The target, a DUF3572 domain-containing protein from Alphaproteobacteria: MKQEQAEVIALQAITFISSEERALHGFLAQSGAGIDDLQSNLTDPAFLAGILDFLLSDESALLVFCEQAEIEPQLIVSARRALPGAENLWDG

The starting binder, a nanobody: QLQLVETGGGLVKPGGSLRLSCVVSGFSVNTNVMAWVRQAPGKELEWVSSIFDGVSLTYYEDSVKGRFTISTDNAKNTLYLQMSSLKPEDTAVYYCARSLGLKGNLPIDHWGQGTQVTVSS

A model of the two together, with the target as the first chain:
């Protein structure tokens, strides 16, 4: 997957997180980010990677997002690999 | 079934205006990246503009910036391109597209049939 496609998937995830109360609270609690960060970091690939990291850590949010966006969950993993910081995904 | 249908093309004099419309079915315009792409006679495809309205992002190719405006109407599931100050070099077939990227050399997975825009004195 190219980085440009992964960025679009992360933007779709931001739209989902912003509209789903449980996902929003979960993201803010996990990341320490404020609500304004979801609007001001839309072009930062490292921030977008953090959005996908949240979904990959929260199976319920991941499955609801993938159903609504009509995206296979495996594509979220592929999208994460195409964004910054992916080299440490399996080193726990 | 995914379908993108463009309308609004035609013949216009330099300095004139047109509004292109693209009615979309099978997916929502506001949760996808939508784009306008054009092809002038004998030229390669050229990206014109993109929108991801879910987070209010818009992008324009440099030669149309300030003259063209991309927008959506989510209630009608429709993409628009308002073109103003048209020039002969804007003559092309304009395609509505769903893009997998935000701008530039976009990977595109669905195309409309295109609508002809001709700018001639």
């Amino acid at each position: 997957m190219k980085q440009e496609q992964a960025e679009v998937i992360a933007l779709q995830a931001i739209t989902f997180i912003s509209s789903e109360e449980r996902a929003l609270h979960g993201f803010l609690a996990q990341s320490g980010a404020g609500i304004d960060d979801l609007q001001s970091n839309l072009t930062d690939p490292a921030f977008l990677a953090g959005i996908l990291d949240f979904l990959l850590s929260d199976e319920s949010a991941l499955l609801v997002f993938c159903e609504q966006a009509e995206i296979e969950p495996q594509l979220i993993v592929s999208a994460r690999r195409a964004l910054p910081g992916a080299e440490n995904l399996w080193d726990g | 079934q995914l379908q993108l249908v463009e309308t609004g093309g035609g013949l216009v004099k330099p300095g004139g205006s047109l509004r292109l419309s693209c009615v979309v079915s099978g997916f929502s315009v506001n949760t996808n990246v939508m784009a306008w792409v054009r092809q002038a006679p004998g030229k390669e495809l050229e990206w014109v503009s993109s929108i991801f309205d879910g987070v209010s992002l818009t992008y324009y190719e440099d030669s149309v910036k300030g003259r063209f405006t991309i927008s959506t109407d989510n209630a009608k599931n429709t993409l628009y391109l308002q073109m103003s100050s048209l020039k002969p070099e804007d003559t092309a077939v304009y395609y509505c597209a769903r893009s997998l990227g935000l701008k530039g050399n976009l990977p595109i997975d669905h195309w409309g049939q295109g609508t002809q825009v001709t700018v001639s004195s």

The target site is a helical stretch carrying E4, Q5, V8, L11, Q12, I14 and T15, with K2, L42 and T43 in nearby loops. Residues are numbered sequentially along each chain, not by an antibody scheme. All structures and binding outcomes here are computed, and none comes from an experiment.

## Candidate 1: G54I

Would you expect G54I to loosen this binder's hold on the target? Yes, the predicted hold loosens greatly. The CDR2 glycine only grazes target T15, and with isoleucine there is no reliable bound structure. The loop may need glycine's small size or backbone freedom.

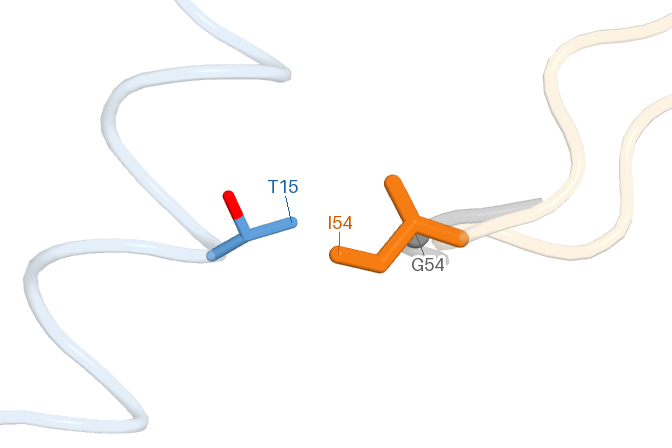
G54I near target T15, with the old residue gray, the new one orange and target residues blue. The close-ups each come from a single predicted structure, whose polar contacts are dashed; the text follows the consensus of the predictions, so the two can differ.

## Candidate 2: V33W

Is binding lower or higher after V33W? Much lower, by prediction. V33 in CDR1 rests against target V8, whereas the tryptophan version cannot be placed with confidence. The large double ring probably does not fit there.

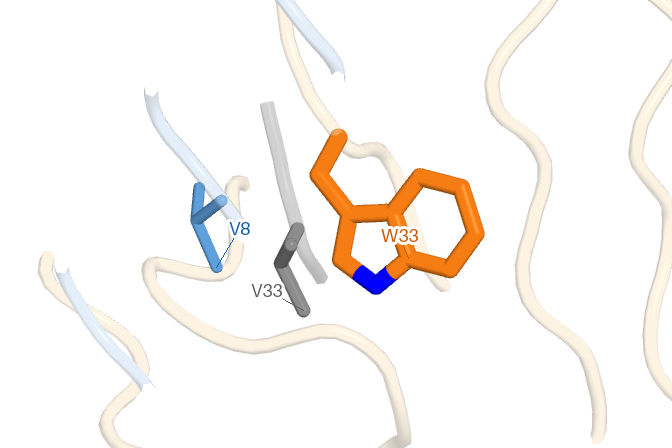
V33W beside target V8.

## Candidate 3: V55I

Is binding lost with V55I? Yes, predicted binding declines sharply. The CDR2 valine makes a hydrophobic contact with target L42. Isoleucine adds just one carbon, yet leaves the binder's placement uncertain, which suggests there is little spare room.

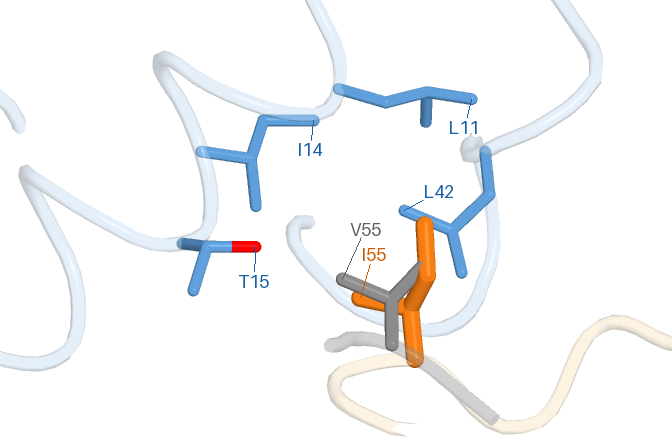
V55I among target L11, I14, T15 and L42.

## Candidate 4: F52V

If the binder carried F52V, would its binding get stronger? No, it is expected to weaken severely. The CDR2 phenylalanine lies against target L11 and Q12, and valine yields no dependable complex. It is probably too short to cover that part of the helix.

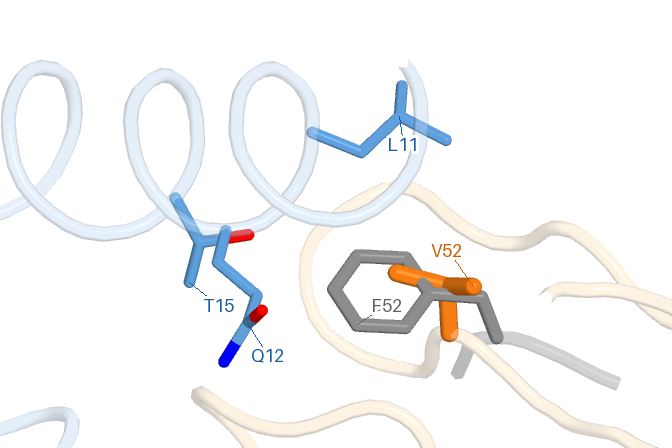
F52V with target L11, Q12 and T15.

## Candidate 5: L100T

Would you expect L100T to loosen the hold? No, the modelled hold is essentially unchanged. Leucine in CDR3 sits against target Q5, while threonine merely brushes E4, Q5 and V8, so close packing here seems to matter little. The starting design remains the running best.

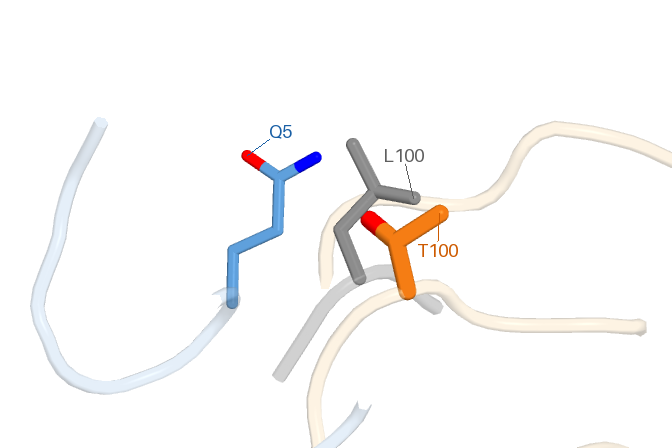
L100T near target Q5.

## Candidate 6: P107D

Is binding lower or higher after P107D? Higher, as computed. The CDR3 proline has no lasting contact, but aspartate forms a salt bridge with target K2, and this pairing of opposite charges plausibly explains the gain. Binder V55 also picks up target I14, while binder L100 lets go of Q5. P107D joins the running best.

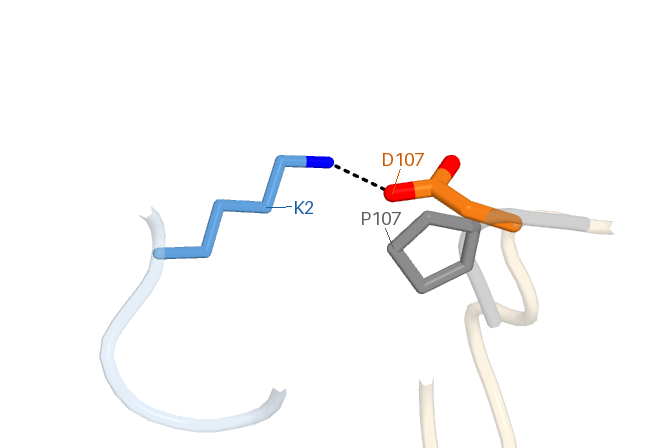
P107D with target K2.

## Candidate 7: L57F

Is binding lost with L57F? Yes, modelled binding declines. Either side chain at this CDR2 position meets target L11 and L42, but with phenylalanine, binder V55 loses target I14. The ring gains no new partner and may displace its neighbour, so leucine stays.

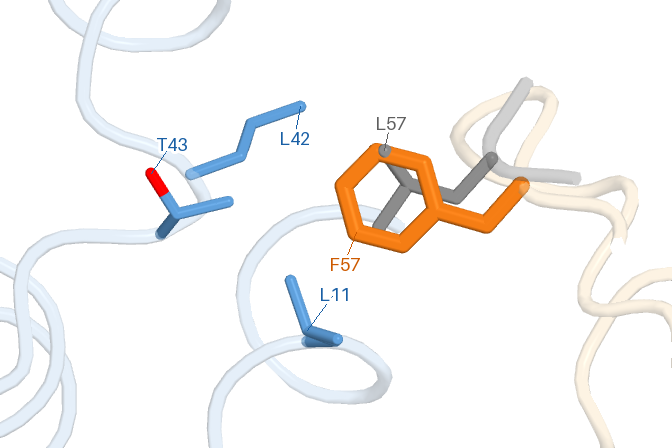
L57F beside target L11, L42 and T43.

## Candidate 8: V33A

If the binder carried V33A, would it bind more strongly? Yes, much more strongly, by prediction. Alanine in CDR1 still reaches target V8. In CDR3, binder N105 gains a hydrogen bond to target E4, while binder L102 leaves V8 and L11. The smaller side chain may let the binder settle differently, consistent with tryptophan's poor showing. V33A is carried forward with P107D.

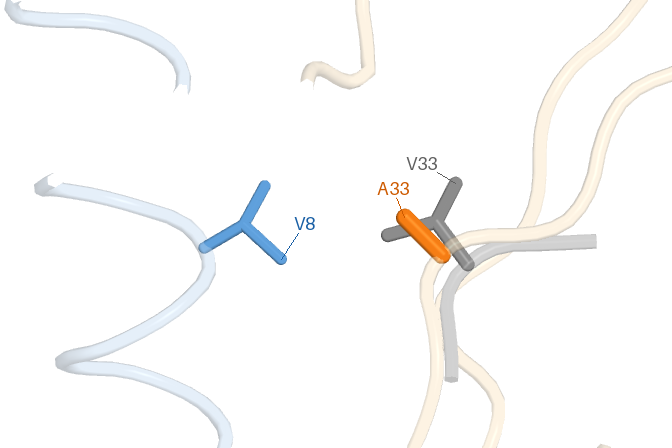
V33A next to target V8.

## Candidate 9: L100Y

Would you expect L100Y to loosen the binder's grip? Yes, the predicted grip loosens. In the running best, L100 again lies against target Q5, and tyrosine does the same, while binder F52 adds a contact with target T15. These contacts do not explain the decline, and the mutation is dropped.

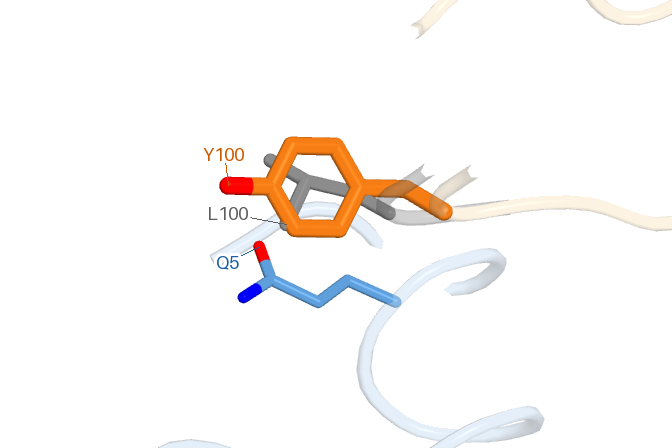
L100Y beside target Q5.

## Candidate 10: F52L

Does F52L leave binding lower or higher? Far lower, as modelled. Phenylalanine now spans target V8, L11 and Q12, whereas leucine reaches only L11, and binder A33 loses V8 as well. Together with F52V, this suggests that the helix needs the broad, flat ring and that hydrophobicity alone is insufficient.

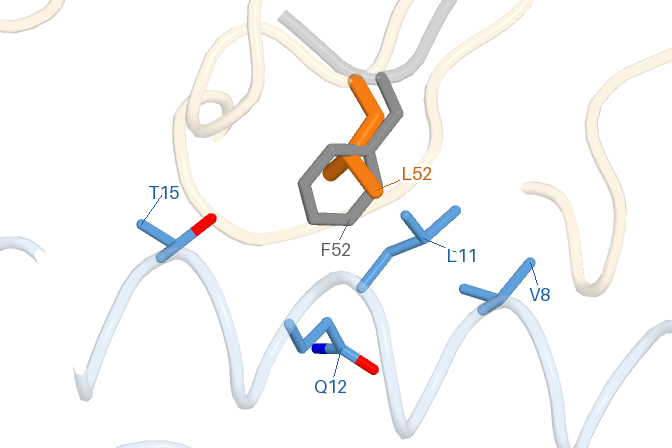
F52L with target V8, L11, Q12 and T15.

## Candidate 11: L100R

Is binding lost with L100R? No, predicted binding is preserved. Arginine lies against target Q5 as leucine does, presumably using the hydrocarbon part of its side chain. The salt bridge from binder D107 to target K2 disappears at no clear cost, which the contacts leave unexplained. The running best keeps leucine.

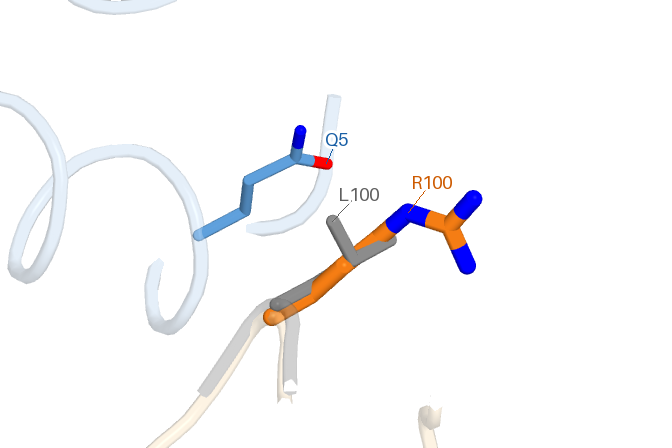
L100R next to target Q5.

## Candidate 12: N105S

With N105S, would binding get stronger? Yes, it is predicted to strengthen. Both asparagine and serine hydrogen-bond from CDR3 to target E4, so the contacts alone give no reason. The shorter serine may make that bond with less strain. N105S enters the running best.

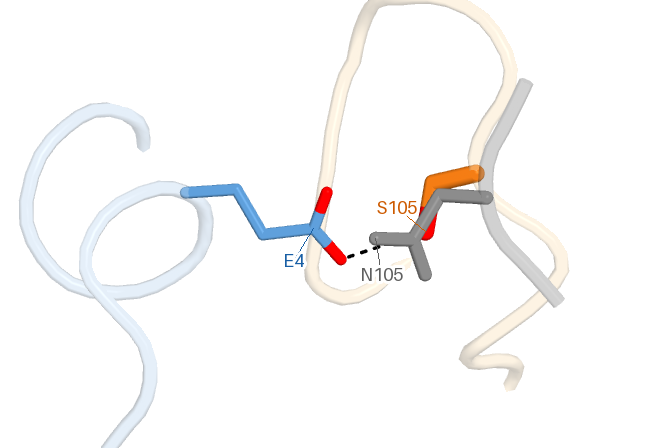
N105S with target E4.

## Candidate 13: G101K

Would you expect G101K to loosen the hold? Yes, the computed hold loosens. The CDR3 glycine only skims target E4 and V8, while lysine presses against K2, E4 and Q5 and forms a salt bridge with E4. However, binder S105 loses its bond to E4, and binder D107 loses its bridge to K2 along with its unfavorable closeness to E4. The new contacts seem to displace more useful ones, so glycine stays.

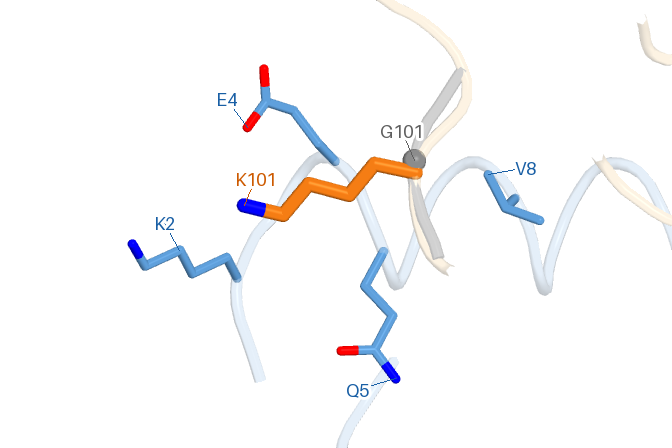
G101K among target K2, E4, Q5 and V8.

## Candidate 14: T31N

Is binding lower or higher after T31N? Neither, the prediction is essentially the same. This CDR1 position keeps its backbone hydrogen bond to target Q12, and asparagine adds a hydrogen bond to T15. Binder F52 gains target V8, but binder N32 loses its bond to Q12. The changes may cancel, and T31N is not kept.

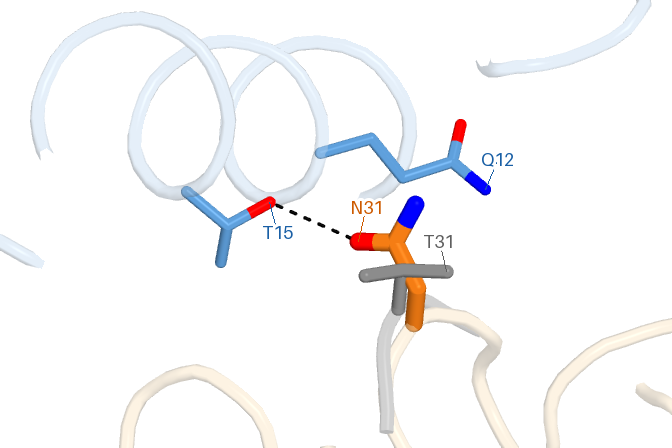
T31N near target Q12 and T15.

## Candidate 15: T31I

Is binding lost with T31I? No, it is preserved in the prediction. Isoleucine retains the backbone hydrogen bond to target Q12, and such a bond need not depend on the side chain, which may explain the tolerance here. The running best is unchanged.

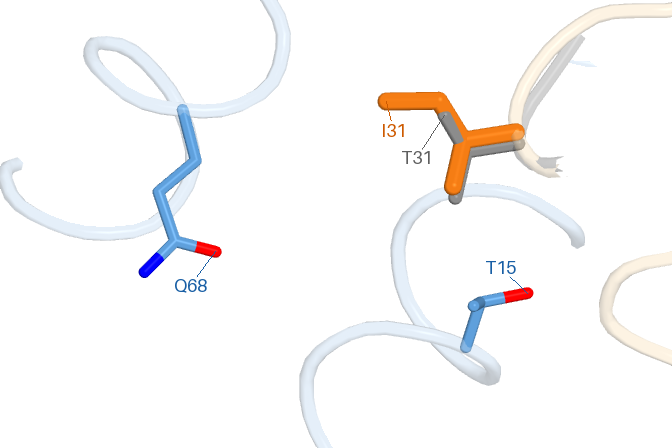
T31I with target T15 and Q68.

## Candidate 16: D107I

If the binder carried D107I, would its binding get stronger? No, it is predicted to weaken instead. Isoleucine lies against target K2 and E4 and removes aspartate's like-charge encounter with E4, but gives up the salt bridge to K2. As with the comparison to proline, that attraction appears to outweigh the repulsion. Aspartate stays.

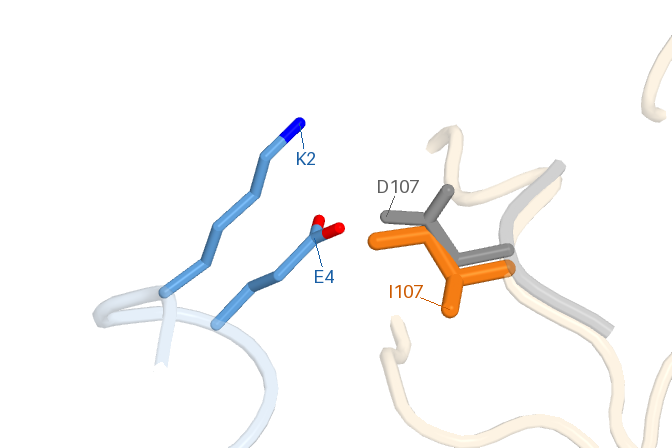
D107I beside target K2 and E4.

## What the target wants

The best design overall carries V33A+N105S+P107D and is predicted to bind far better than the start, in a confidently modelled complex: QLQLVETGGGLVKPGGSLRLSCVVSGFSVNTNAMAWVRQAPGKELEWVSSIFDGVSLTYYEDSVKGRFTISTDNAKNTLYLQMSSLKPEDTAVYYCARSLGLKGSLDIDHWGQGTQVTVSS

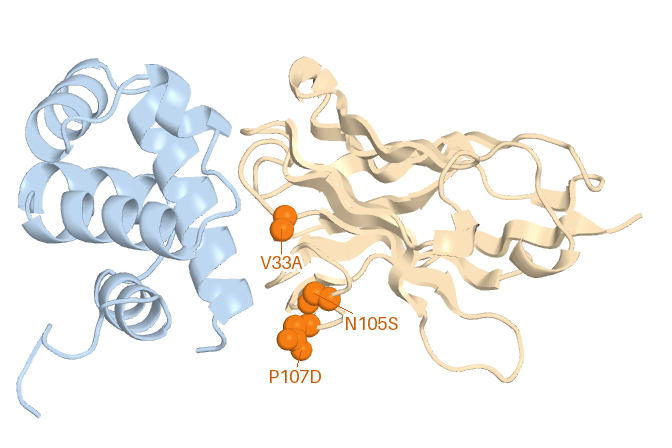
The final complex, with the target pale blue, the binder pale orange and the side chains of V33A+N105S+P107D as orange spheres.

The predictions favor a closely fitted hydrophobic centre on the binder: aromatic F52 over target L11 and Q12, V55 and L57 against target L42, and a small alanine at 33 facing target V8. In CDR3 they favor short polar side chains, with S105 bonding to target E4 and acidic D107 pairing with target K2. In CDR1, T31 and N32 hydrogen-bond to target Q12.

Binder position 31 tolerates asparagine or isoleucine, and position 100 accepts threonine or arginine but fares worse with tyrosine. The predictions argue against adding bulk at 33, 55 or 57, trading the ring at 52 for a smaller aliphatic side chain, or replacing G54 or G101 with a large residue, even one that makes new contacts.